# Fitting a nanobody to a MoaD/ThiS family protein

The site on this MoaD/ThiS family protein from Ignisphaera aggregans posed a mixed chemical problem. Its strands offered greasy side chains that would favor burial, while the surrounding charges and backbone groups needed polar partners or water. The starting binder was a 126-residue nanobody that met this surface with all three binding loops, CDR1 to CDR3.

Target sequence: MKKKICVKLKVLPPFTPNLKTIESMLHLEDGPTLAKLLTKASNQGILEINKLIEGDELKDNIVILINGKTIFDLKQELNDGDRVVIMPLAPGG

Starting binder: QVQLQESGGGLVQAGGSLRLSCAASGNTNRLVAMGWYRQAPGKERELVASIWGYRRTDYADSVKGRFTISRDNAKNTVYLQMNSLKPEDTAVYYCAAEVLDIPEDGTYPPRIVIYWGQGTQVTVSS

Predicted structure:
């Protein structure tokens, strides 16, 4: 029996395909990482993963918040009820 | 809402080494970068080194190969190892922390707010 978790995801432009903010709830199975969330969201058309990741690392122009805390590690584990926000880093920062 | 505590400055002879440290405390949940700036008398404050997240580093050309920035991910503490010091490195060194300011209503764009330490004097004698 595999444990499922539910994650609330908010993705801001320019990382969405339609360049509008998308909010969604995603279900993930056993051992969920930030990378797995991004892959699932990409497969569902919520975000364009090639705009977020170069190789196995996050690109420089994005910020990912998990429950309001900046997270840089794609291997970061997720928990049930986590709120994930993906946004661009403002110019000049 | 972020406080920076610097340490490690002082007087050193040319060719010597110093290690600066800066600990960030307070509301650090949205901390995205830390770094070191310096200001010599009569000059503008300039970037010395910065680290974004915990791995991407940037250095002023004048310090490349001599200075190394690093970060202790668990403690929100940044270090500047300064080797092969020269008299022209003499300055007040300021720790800086870059923190995201995200408007409550979600209006775009998020802004970077920079918090500064009080500064620590580094003096390199010939």
């Amino acid at each position: 029996m595999k444990k499922k978790i539910c994650v609330k995801l908010k993705v801001l432009p320019p990382f969405t395909p339609n360049l509008k903010t998308i909010e969604s709830m995603l279900h993930l199975e056993d051992g969920p990482t930030l990378a797995k969330l991004l892959t699932k969201a990409s497969n569902q058309g919520i975000l364009e993963i090639n705009k977020l990741i170069e190789g196995d690392e996050l690109k420089d122009n994005i910020v990912i918040l998990i429950n309001g805390k900046t997270i840089f590690d794609l291997k970061q584990e997720l928990n049930d009820g986590d709120r994930v926000v993906i946004m661009p880093l403002a110019p000049g920062g | 809402q972020v406080q920076l505590q610097e340490s490690g400055g002082g007087l050193v002879q040319a060719g010597g080494s110093l290690r600066l440290s800066c600990a960030a405390s307070g509301n650090t949940n949205r901390l995205v970068a830390m770094g070191w700036y310096r200001q010599a008398p009569g000059k503008e404050r300039e970037l010395v080194a910065s680290i974004w997240g915990y791995r991407r580093t940037d250095y002023a050309d004048s310090v490349k190969g001599r200075f190394t920035i690093s970060r202790d991910n668990a403690k929100n503490t940044v270090y500047l190892q300064m080797n092969s010091l020269k008299p022209e490195d003499t300055a007040v060194y300021y720790c800086a922390a870059e923190v995201l300011d995200i408007p409550e209503d979600g209006t775009y764009p998020p802004r970077i707010v920079i918090y500064w330490g009080q500064g620590t004097q580094v003096t390199v004698s010939s």

All structures and effects on binding here are a model's estimates, and none was measured. Numbering runs sequentially along each chain and follows no antibody scheme. A script chose the binder substitutions, and each candidate was built on and compared with the incumbent, the best design so far.

## 1. Positions 30, 112 and 114

Together, R to Y at position 30, I to A at 112 and I to V at 114 pushed predicted binding downward. R30 had hydrogen-bonded to the target's G68 backbone, I112 had rested against its L89, and I114 had lacked a lasting contact. The candidate could not be placed reliably, leaving the cause open.

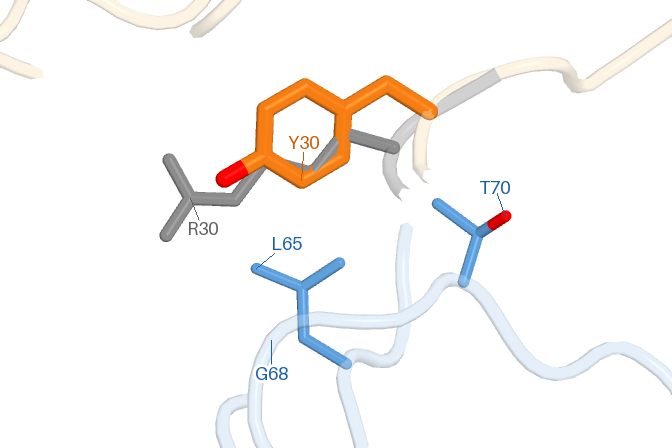
R to Y at position 30 near L65, G68 and T70, with the old side chain gray, the new one orange and target residues blue. Here and below, any dashes link polar atoms that lie close in one sampled model; some don't hold up in repeat predictions, and the text doesn't count them.

## 2. Position 53

In this model, G to I at position 53 appeared to leave the binder worse at binding. G53, in CDR2, had only grazed the target's F72, and no dependable complex emerged afterward. A branched side chain may have crowded the loop or restricted its backbone.

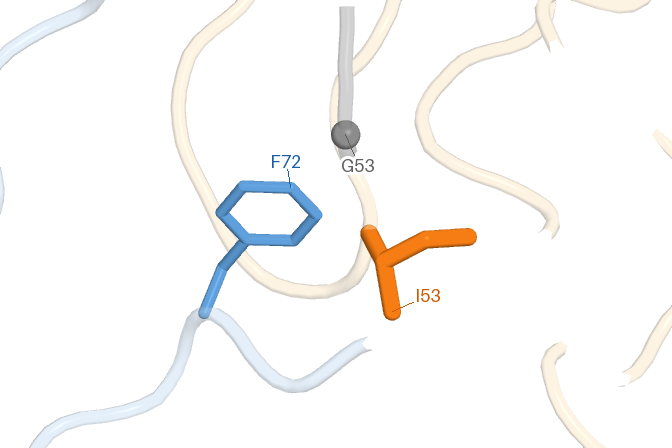
G to I at position 53 beside the target's F72.

## 3. Positions 103, 106 and 112

With P to D at position 103, G to Y at 106 and I to P at 112, the predicted interaction benefited, and this candidate became the incumbent. G106 had made no regular contact, whereas Y106 lay across the target's L65, R83, V85 and M87, a largely greasy patch suited to a ring. P112 kept the contact with target L89, and position 103 stayed off the interface. Binder D105 and P110 gained backbone hydrogen bonds with target K10 and A90, respectively. The ring was a plausible contributor, though untested alone.

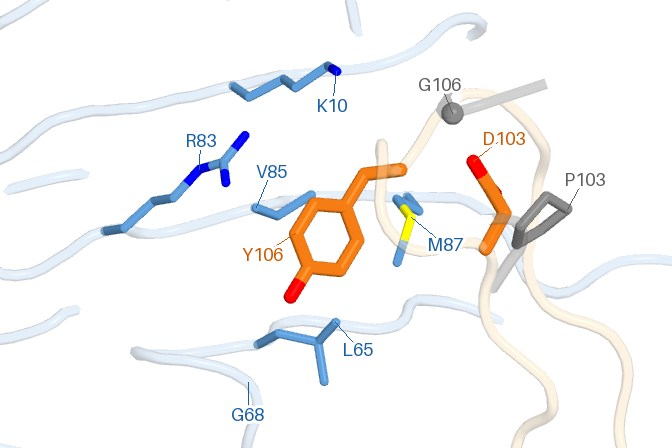
G to Y at position 106 and P to D at 103, with target K10, L65, R83, V85 and M87.

## 4. Positions 30, 108 and 110

I called R to K at position 30, Y to F at 108 and P to L at 110 about neutral for predicted binding. K30 preserved the hydrogen bond to target G68, and F108 remained peripheral. L110 kept the target's M87 and A90 but lost V63, apparently at little net cost. The incumbent stayed.

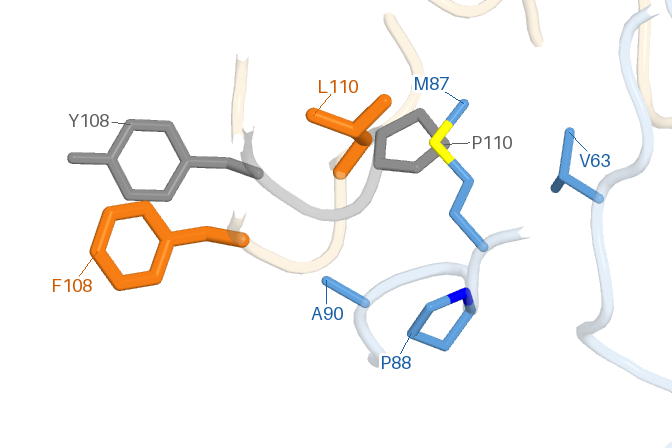
P to L at position 110 and Y to F at 108, with target V63, M87, P88 and A90.

## 5. Position 32

With V to I at position 32, the target was expected to be held more tightly. This CDR1 side chain kept its contacts with the target's T70 and F72 and now reached L89, so the extra carbon probably filled hydrophobic space. The substitution was carried forward.

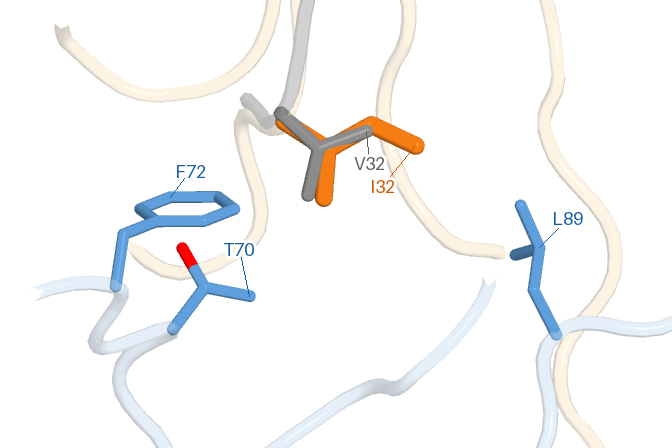
V to I at position 32 among target T70, F72 and L89.

## 6. Positions 30, 31 and 102

After R to L at position 30, L to I at 31 and I to L at 102, the modelled interaction was essentially undisturbed. L30 only skimmed the target, I31 retained the backbone hydrogen bond to its T70, and L102 still met its M87. A new salt bridge from binder R56 to target E57 brought no net advantage, and nothing was adopted.

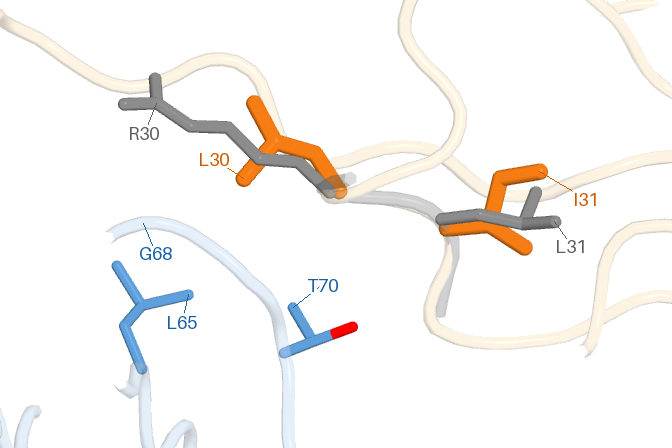
L to I at position 31 and R to L at 30, near target L65, G68 and T70.

## 7. Positions 31, 52 and 108

Basically, L to I at position 31, W to Y at 52 and Y to R at 108 pushed predicted binding upward, giving a new incumbent. I31 still bonded to target T70, the smaller ring of Y52 still lay against F72, and R108 brushed L12 and M87 as before. These unchanged contacts did not explain the gain.

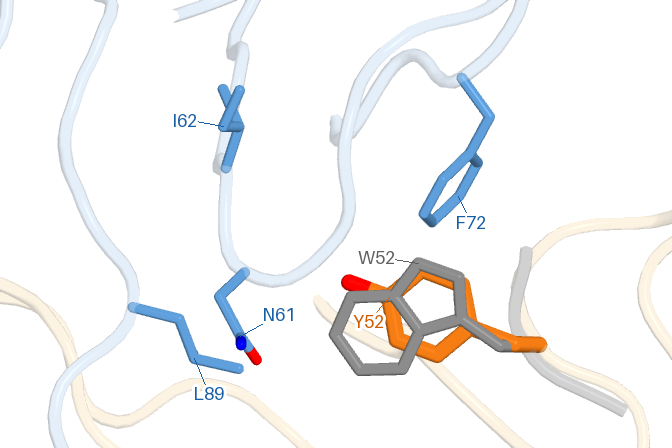
W to Y at position 52, with target N61, I62, F72 and L89.

## 8. Positions 52, 102 and 111

In this model, Y to Q at position 52, I to Y at 102 and R to K at 111 appeared to leave the binder far worse at binding. Y52 had contacted the target's F72 and I102 its L65, while R111 had been marginal. No trustworthy arrangement remained. Losing one ring or crowding in another could have been responsible.

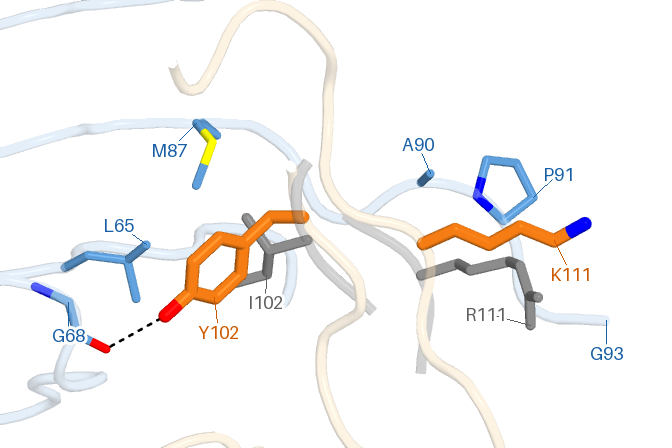
I to Y at position 102 and R to K at 111, with target L65, M87, A90 and P91.

## 9. Positions 105, 108 and 111

With D to Y at position 105, R to W at 108 and R to S at 111, the computed interaction suffered badly. Y105 kept the backbone hydrogen bond to target K10, and the other two positions stayed peripheral. Contacts offered little explanation, although removing three charges may have altered CDR3's shape.

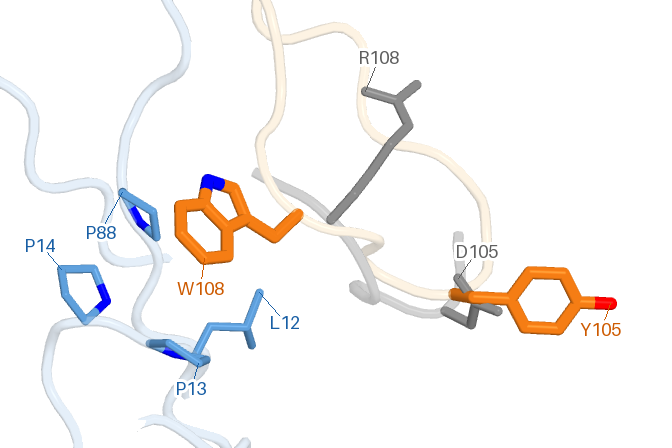
R to W at position 108 and D to Y at 105, with target L12, P13, P14 and P88.

## 10. Positions 30, 32 and 106

I judged R to S at position 30, I to V at 32 and Y to F at 106 a heavy loser for predicted binding. S30 lost the hydrogen bond to target G68, V32 exchanged L89 for T70, and F106 leaned on K10 instead of M87. Reversing the earlier gain at position 32 probably hurt, but the missing hydroxyl's role remained unresolved.

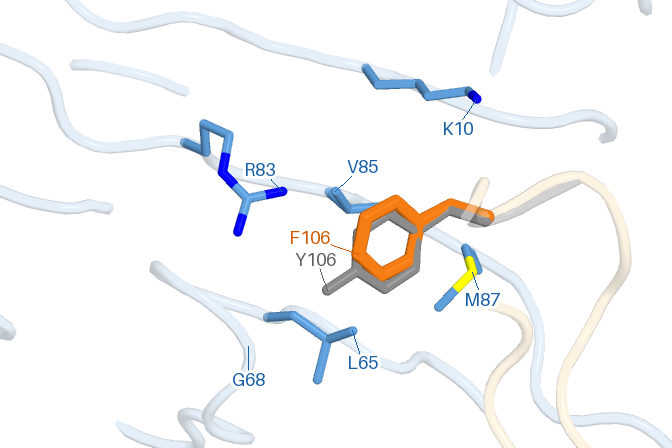
Y to F at position 106, with target K10, L65, R83, V85 and M87.

## 11. Positions 29, 30 and 32

Had N to T at position 29, R to N at 30 and I to V at 32 been adopted, the predicted hold would have been weaker. Binder positions 29 and 31 lost their hydrogen bonds to target T70, and V32 again fell short of L89. New bonds from N30 to T70 apparently did not compensate.

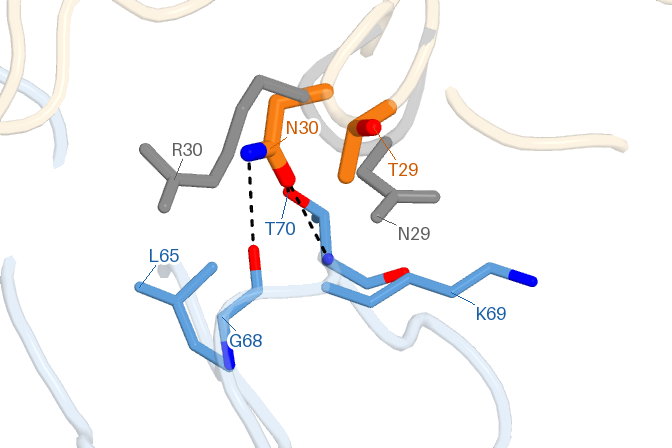
R to N at position 30 and N to T at 29, with target G68, K69 and T70.

## 12. Positions 32, 107 and 111

Through I to F at position 32, T to I at 107 and R to S at 111, the modelled interaction was undermined. F32 added the target's I62 and V63 to F72 and L89, while I107 and S111 remained marginal. Broader packing did not ensure improvement, and either accompanying substitution could have masked a useful ring.

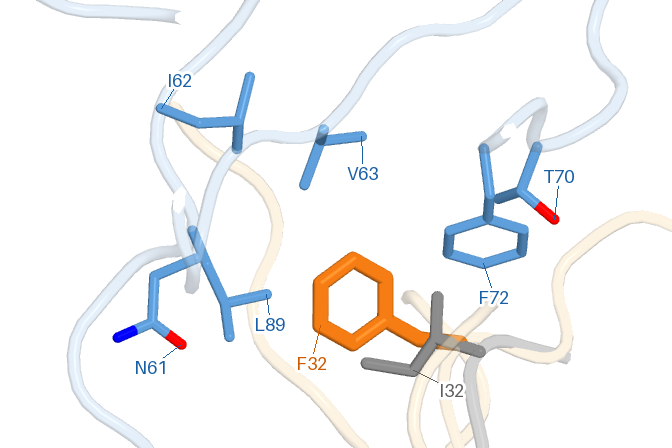
I to F at position 32, with target I62, V63, F72 and L89.

## 13. Positions 29, 108 and 112

Together, N to L at position 29, R to Y at 108 and P to T at 112 pushed predicted binding sharply downward. L29 lost one hydrogen bond to target T70, and Y108 made only glancing contact. T112 traded packing against target L89 and G92 for a backbone bond with G93. Weakened anchors in both CDR1 and CDR3 may have combined.

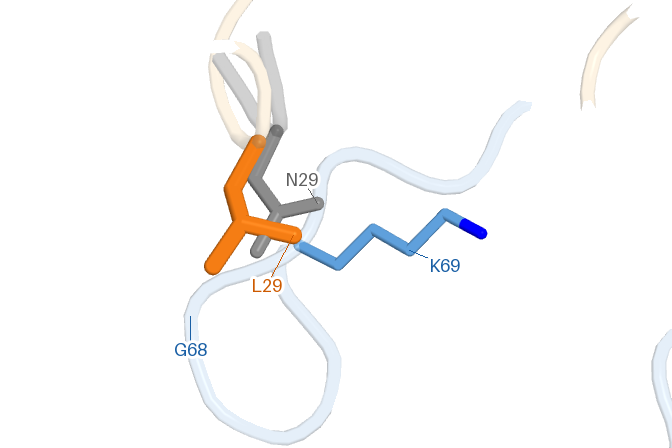
N to L at position 29 near target G68 and K69.

## 14. Position 103

In this model, D to S at position 103 appeared to leave the binder much worse at binding. Neither residue consistently touched the target. Elsewhere, binder P112 lost target L89 while binder I102 gained M87, suggesting that the aspartate acted indirectly by shaping CDR3.

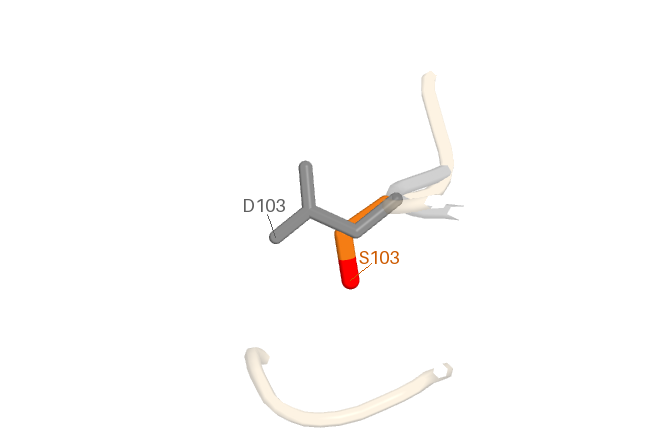
D to S at position 103, with no target residue near enough to draw.

## 15. Positions 30 and 32

With R to L at position 30 and I to Y at 32, the predicted interaction benefited, and both substitutions were kept. L30 gave up the hydrogen bond to target G68. Y32 retained the target's F72 and L89, added V63, and hydrogen-bonded to the I62 backbone, which F32 had not done. A ring with a polar tip plausibly suited this spot, although it was never tested alone.

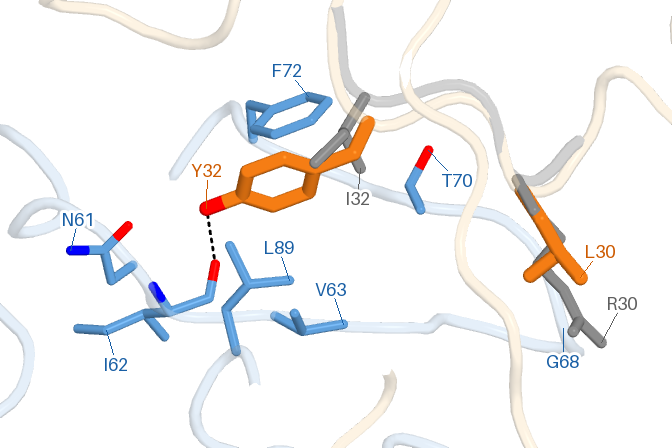
I to Y at position 32 and R to L at 30, with target I62, V63, G68, F72 and L89.

## 16. Positions 32, 105 and 107

I called Y to S at position 32, D to S at 105 and T to D at 107 a loser for predicted binding. S32 merely brushed the target's F72, giving up the ring's packing and the I62 bond. S105 kept its backbone bond to target K10, and D107 formed a salt bridge there, apparently too little to offset the loss.

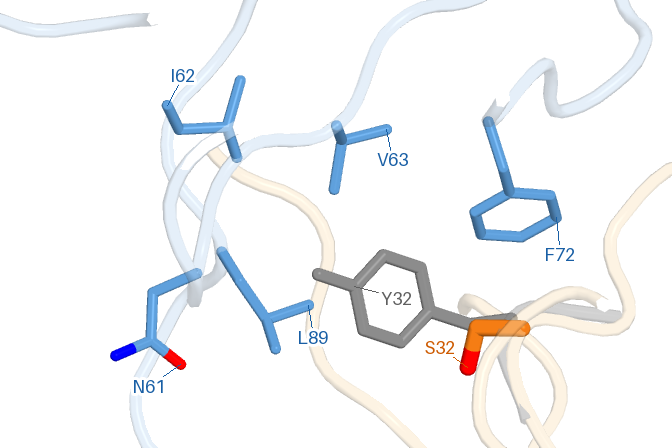
Y to S at position 32, with target I62, V63, F72 and L89.

## 17. Positions 54, 108 and 112

With Y to L at position 54, R to G at 108 and P to V at 112, the target was expected to be held more weakly. L54 added target F72 to D73, G108 stayed peripheral, and V112 kept L89 but lost G92. Replacing proline and introducing glycine may both have loosened CDR3. The incumbent stood.

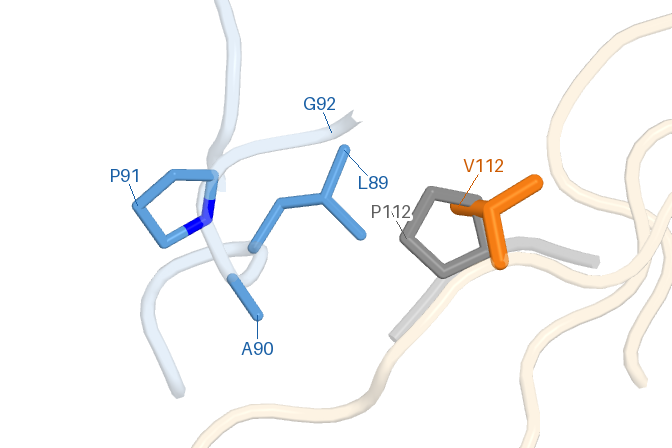
P to V at position 112, with target L89, A90, P91 and G92.

## What the predictions favored

Candidate 15 was the overall best, with a confidently modelled interface and far better predicted binding than the start. It carried the new residues L30, I31, Y32, Y52, D103, Y106, R108 and P112.

Final binder: QVQLQESGGGLVQAGGSLRLSCAASGNTNLIYAMGWYRQAPGKERELVASIYGYRRTDYADSVKGRFTISRDNAKNTVYLQMNSLKPEDTAVYYCAAEVLDIDEDYTRPPRPVIYWGQGTQVTVSS

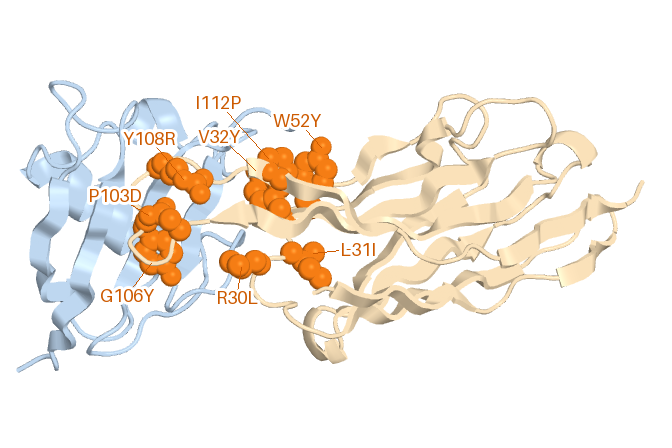
The final complex, with the target pale blue, the binder pale orange and side chains differing from the start as orange spheres.

The predictions favored two binder tyrosines on the target's hydrophobic patches: Y32 against V63, F72 and L89, with a hydrogen bond to I62, and Y106 across L65, R83, V85 and M87. Around them, binder N29 and I31 hydrogen-bonded to target T70, and binder R55 paired with target E57. In CDR3, nonpolar L100, I102, P109, P110 and P112 covered the target's V63, M87 and nearby tail, while the backbone at 105 and 106 engaged its K10.

Single substitutions supported keeping glycine at 53 and aspartate at 103, and avoiding valine at 32 when isoleucine could reach farther. Combined substitutions argued more tentatively against replacing N29 or P112, or removing several CDR3 charges at once. Overall, the predictions favored filled hydrophobic patches ringed by backbone hydrogen bonds, with the residues that may shape the loops left intact.